User: The target is uracil-DNA glycosylase from Brevibacillus, possibly just one domain of it: MADTNRFHCCATCQHFCVNKGGKGVKTTYSCGRLGYETKPSYRFDCWQPTERVCKLVEKENLSL

The starting design is a minibinder of 86 residues: SAAAQMANLLSVLVELMMEEDSGDAVDDYAQQFISVLKDLRHEMRFARRAFRRIARRQLRLVQRLRRKHPRAHRRLVRAIRRLINS

How does it sit on the target?

Model: The model cannot place it with confidence, so it has no reliable contacts to describe. All structures and binding changes here are computed, not observed in an experiment. Each mutant is made from and compared with the working design, the best so far, which is initially the starting sequence.

User: Tell me if the binder mutation L9F compromises binding.

Model: Yes, predicted binding is weaker. A larger aromatic ring replaces leucine in the binder's first helix. The extra bulk may be hard to fit, but neither version has a reliable pose to show that. L9 stays.

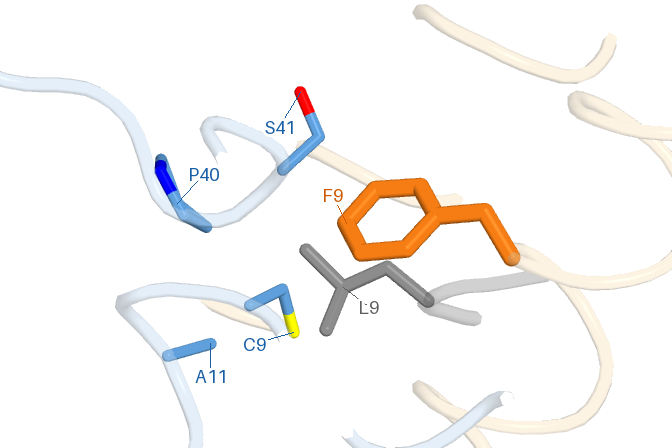
L9F is shown with the old side chain in gray, the new one in orange, and target residues C9, A11, P40 and S41 in blue. Each close-up shows one of several predicted models, with close polar atoms joined by dashes; the text follows the consensus of the predictions, so the two can differ.

User: Does A47S weaken or strengthen the binder's grip?

Model: Neither, the predicted grip is essentially unchanged. Serine adds a hydroxyl in a binder loop but finds no consistent partner on the target, which may be why it matters so little. The working design keeps A47.

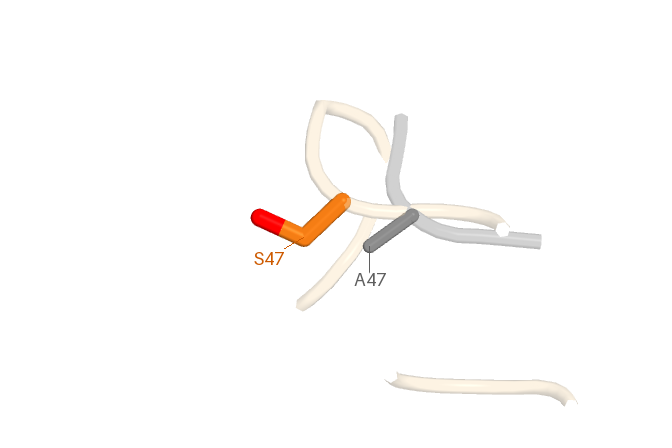
A47S is shown with no target residue near enough to draw.

User: If L9D were made, would binding suffer?

Model: Yes, it is expected to suffer. Aspartate puts a negative charge where the first helix has a hydrophobic side chain. That would be costly if the position is buried, though both poses are too uncertain to tell. The mutation is dropped.

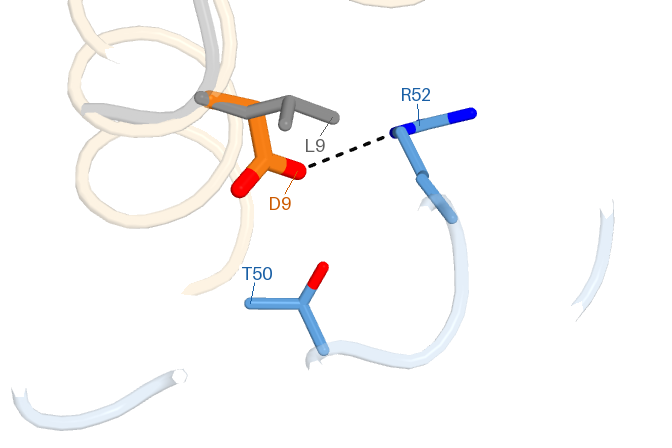
L9D is shown with target T50 and R52, with the old binder overlaid on the new pose.

User: Tell me if E20L with Q31N compromises binding.

Model: Yes, the pair lowers predicted binding. E20L trades a charge in a binder loop for a hydrophobic group, and Q31N shortens an amide in the second helix. With no dependable contacts before or after, the loss cannot be assigned to either. Neither is kept.

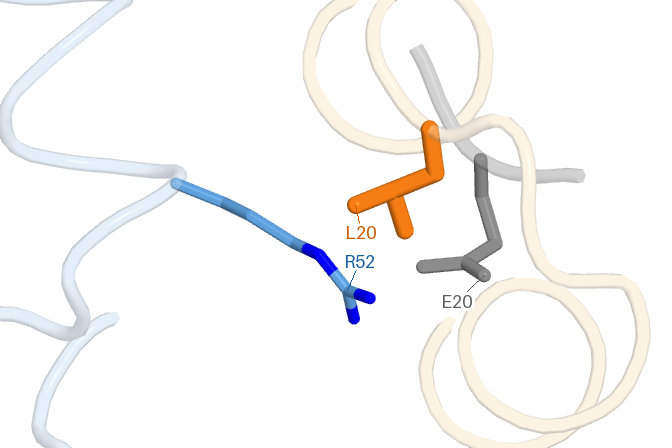
E20L is shown with target R52.

User: Do N8A and Q31D together loosen or tighten the grip?

Model: Neither, the computed grip is about the same. The first helix loses an amide and the second gains a negative charge, while the binder's placement stays uncertain. Both could be neutral, or their effects could cancel. The starting sequence remains the working design.

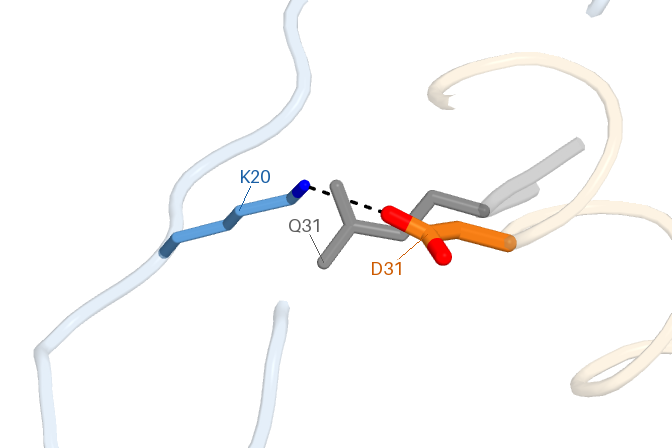
Q31D is shown with target K20.

User: If Q31D were paired with D28E instead, would binding suffer?

Model: No, predicted binding improves. The previously unplaced binder now has a defined pose, with E28 and D31 in its second helix each forming a salt bridge to target K20. About a helical turn apart, these acids can face the same lysine, and glutamate's extra length may help it reach. This mutant does not separate their contributions. Both enter the working design.

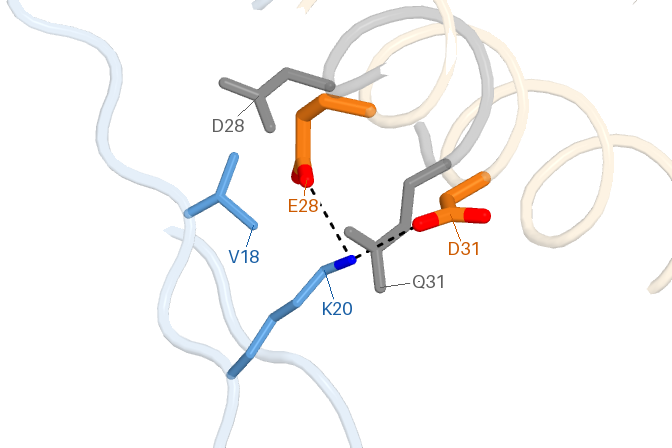
D28E and Q31D are shown with target V18 and K20.

User: Tell me if the reversal D31Q compromises binding.

Model: It does in the prediction. Neutral glutamine cannot keep the salt bridge from binder D31 to target K20, and the pose becomes uncertain even with E28 present. This isolates a contribution from D31, probably through its charge, so D31 stays.

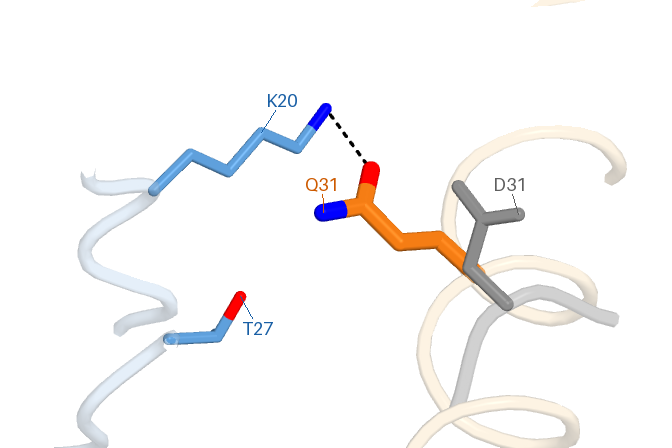
D31Q is shown with target K20 and T27.

User: Does L9I with L16R weaken or strengthen the grip?

Model: It greatly weakens the modelled grip. In the first helix, binder L9 rests against target P40 and S41, while binder L16 grazes target T12, V53 and L56. The mutant has no reliable pose. Arginine may suit that largely hydrophobic patch poorly, but either mutation could be responsible. Both are dropped.

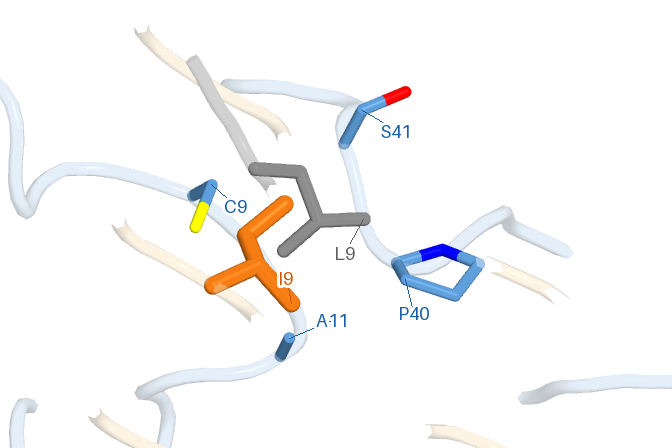
L9I from this pair is shown with target C9, A11, P40 and S41.

User: If L9I were made alone, would binding suffer?

Model: Yes, predicted binding suffers, though less than with the pair, suggesting that L16R adds harm of its own. The pose with binder L9 against target P40 and S41 gives way to an uncertain one. Isoleucine carries the same bulk but branches nearer the backbone, which may fit awkwardly. L9 stays.

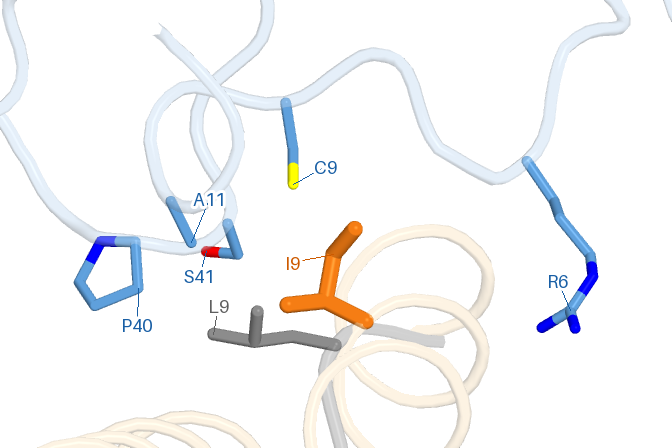
L9I is shown with target R6, C9, A11, P40 and S41.

User: Tell me if V12E compromises binding.

Model: Yes, severely, according to the model. Binder V12, in the first helix, lies against target F7, and with glutamate the binder can no longer be placed reliably. A carboxylate prefers water and is probably a poor substitute for valine beside an aromatic ring. V12 is retained.

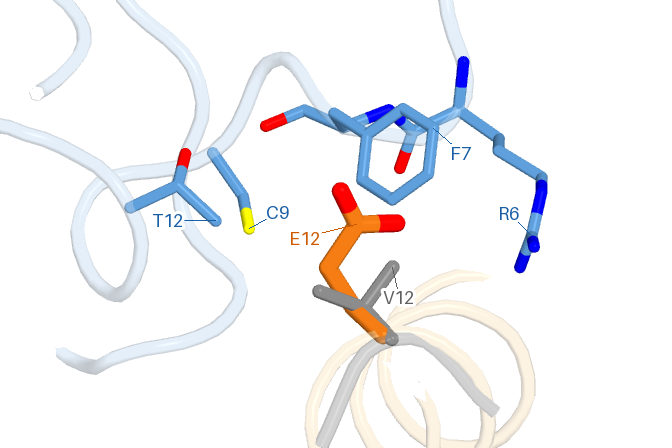
V12E is shown with target R6, F7, C9 and T12, with the mutant overlaid on the earlier design's pose.

User: Does Q32W loosen or tighten the grip?

Model: It loosens the predicted grip a great deal. Binder Q32, in the second helix, only brushes target A11, F16, V18, Y29 and P40, and tryptophan leaves the pose unresolved. Those neighbors are largely hydrophobic, but there may be no room for a rigid double ring. Q32 stays.

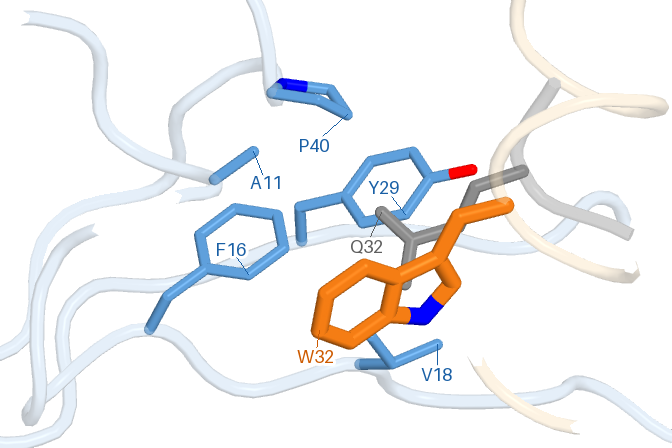
Q32W is shown with target A11, F16, V18, Y29 and P40.

User: If E15T were made, would binding suffer?

Model: No, predicted binding improves greatly. Binder E15, in the first helix, forms a salt bridge with target R6 and touches target F7, but also lies near the negative charge of target E60. Threonine hydrogen bonds to R6, keeps the F7 contact and also meets target L56. Relief from charge repulsion plausibly outweighs losing both the salt bridge and a contact between binder E19 and target R52. E15T joins the working design.

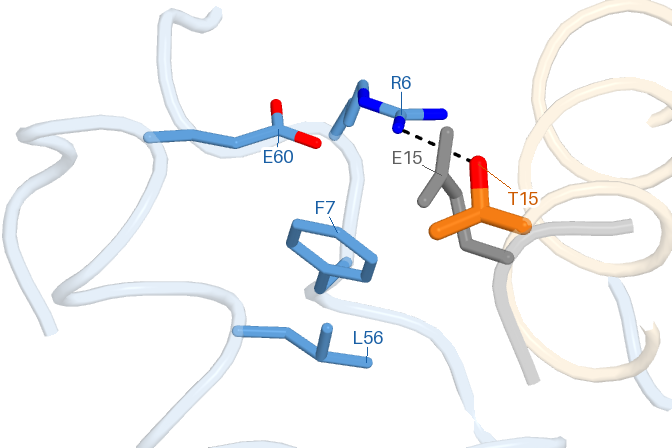
E15T is shown with target R6, F7, L56 and E60.

User: Tell me if E28W compromises binding.

Model: Yes, computed binding falls sharply. The second helix gives up the salt bridge from E28 to target K20, and no trustworthy pose remains. Tryptophan may be too bulky here, though this mutant cannot separate added size from lost charge. E28 is kept.

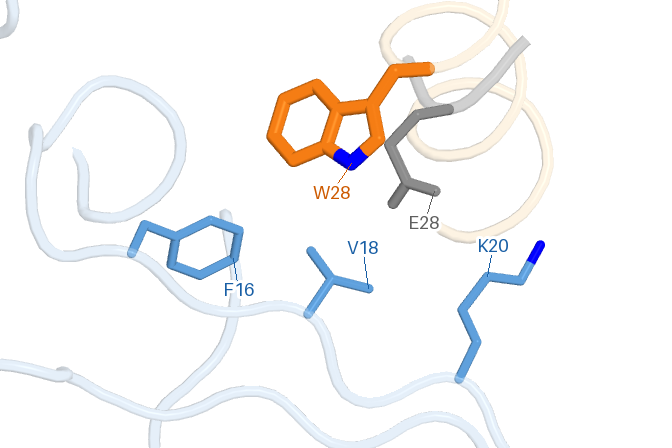
E28W is shown with target F16, V18 and K20.

User: Does L9T weaken or strengthen the grip?

Model: It greatly strengthens the predicted grip. Threonine sits against target P40 and S41 just as leucine does, and the contact changes lie elsewhere. Binder Q5 gains hydrogen bonds to the backbone of target H8 and S41, and binder Q32 settles against target F16, while binder T15 loses touch with target L56.

A smaller, uncharged side chain may let the helices seat more closely. That would fit the poorer predictions for bulky phenylalanine, leucine-sized isoleucine and charged aspartate. L9T is carried forward.

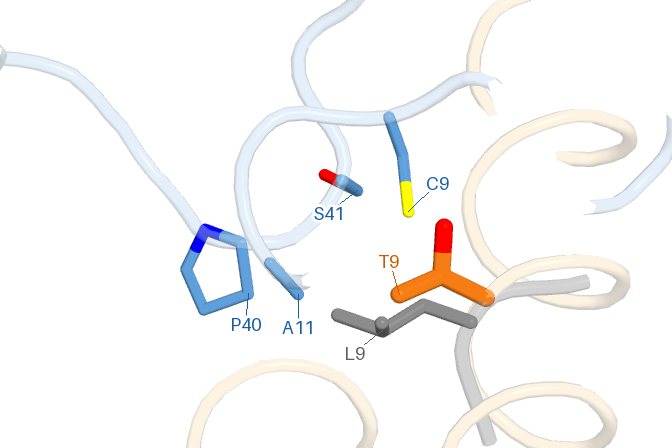
L9T is shown with target C9, A11, P40 and S41.

User: If E28Y were made, would binding suffer?

Model: No, it is predicted to hold steady. Binder E28 now touches target V18 as well as pairing with target K20, and tyrosine keeps only the V18 contact. Binder S11 gains a hydrogen bond to target R6, while binder E19 loses its salt bridge to target K59 and binder Q32 its contact with target Y29.

The charge at position 28 therefore seems dispensable here. Tyrosine may fit where tryptophan is too wide, although the tryptophan mutant also lacks T9. With no clear gain, E28 stays.

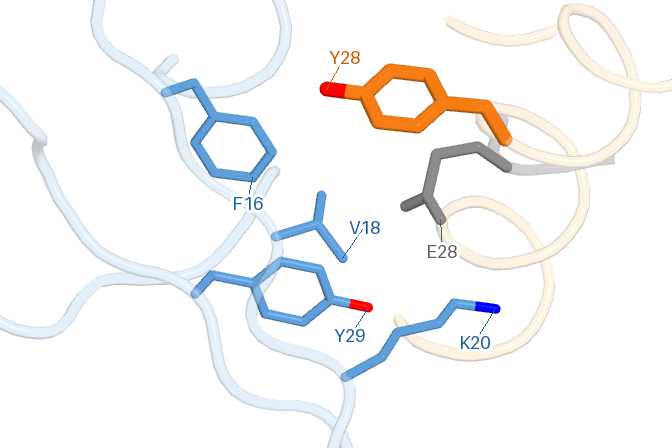
E28Y is shown with target F16, V18, K20 and Y29.

User: Tell me if Q5L compromises binding.

Model: No, predicted binding is about the same. Binder Q5, in the first helix, hydrogen bonds to the backbone of target H8 and S41 and leans on target R43, whereas leucine merely skims S41 and R43. The contacts do not explain why this costs so little, and the result cautions against crediting those hydrogen bonds for the effect of L9T. Q5 is retained.

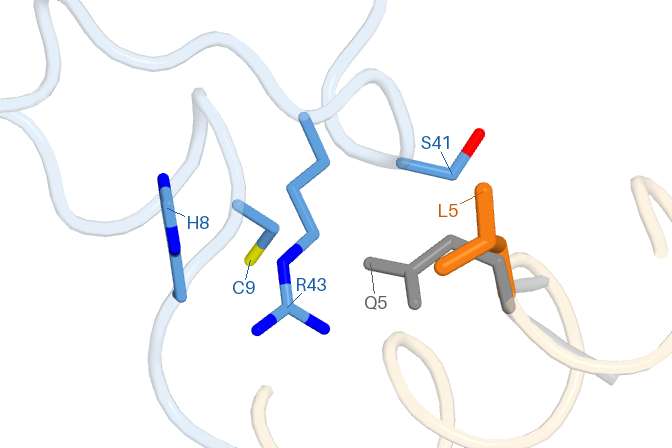
Q5L is shown with target H8, C9, S41 and R43.

User: Do T9H and Q32I together loosen or tighten the grip?

Model: They loosen the modelled grip drastically. Binder T9 lies against target P40 and S41, and binder Q32 against target F16, Y29 and P40, but the mutant has no dependable pose. A larger histidine and a branched isoleucine could each disturb the fit around P40, so neither can be singled out. Both are dropped.

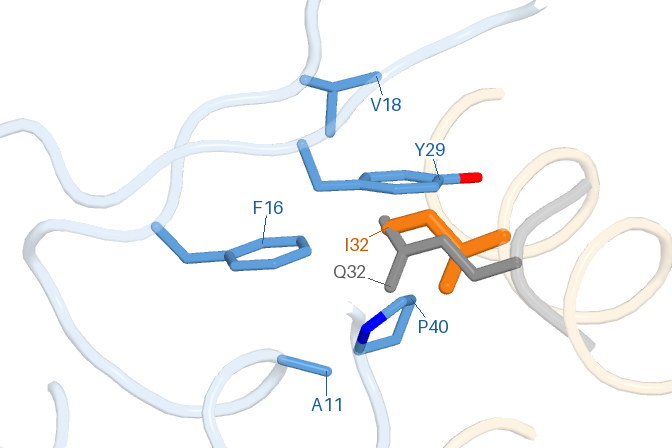
Q32I is shown with target A11, F16, V18, Y29 and P40.

User: Which design is best overall?

Model: The one carrying L9T, E15T, D28E and Q31D. It is predicted to bind far better than the start, with a confidently modelled interface.

Its sequence is: SAAAQMANTLSVLVTLMMEEDSGDAVDEYADQFISVLKDLRHEMRFARRAFRRIARRQLRLVQRLRRKHPRAHRRLVRAIRRLINS

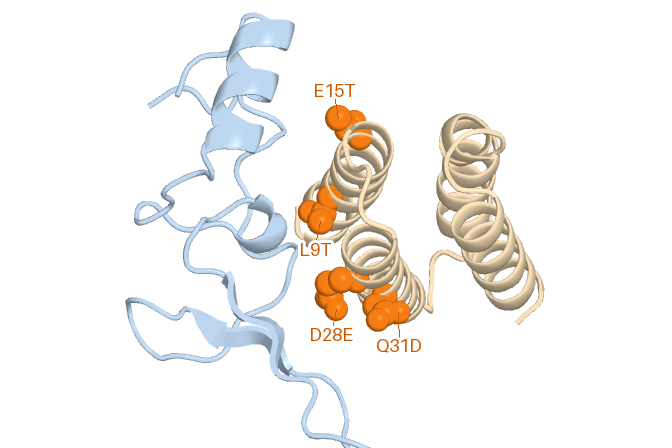
The whole final complex is shown with the target in pale blue, the binder in pale orange, and side chains that differ from the start as orange spheres.

User: What does this target want from a binder?

Model: The predictions favor compact, uncharged side chains along the middle of the binder's first helix: threonine at 9 against target P40 and S41, valine at 12 against target R6 and F7, and threonine at 15, hydrogen bonding to R6 beside F7. On the second helix they favor aspartate at 31 for target K20, glutamate or tyrosine at 28 beside target V18, and glutamine at 32 against target F16, Y29 and P40. Binder position 5 accepts glutamine or leucine.

In the modelled complex, binder E19, E20 and D39 also form salt bridges with target K59, R52 and K39, respectively. Binder N8 hydrogen bonds to the backbone of target R6, and binder V36 touches target P40. No mutant isolates the value of these contacts.

The predictions disfavor negative charge at binder positions 9, 12 and 15, phenylalanine or isoleucine at 9, tryptophan at 28 or 32, and probably arginine at 16. Overall, they favor a close fit with modest side chains, and acids that reach the target's positive groups while staying clear of its negative ones.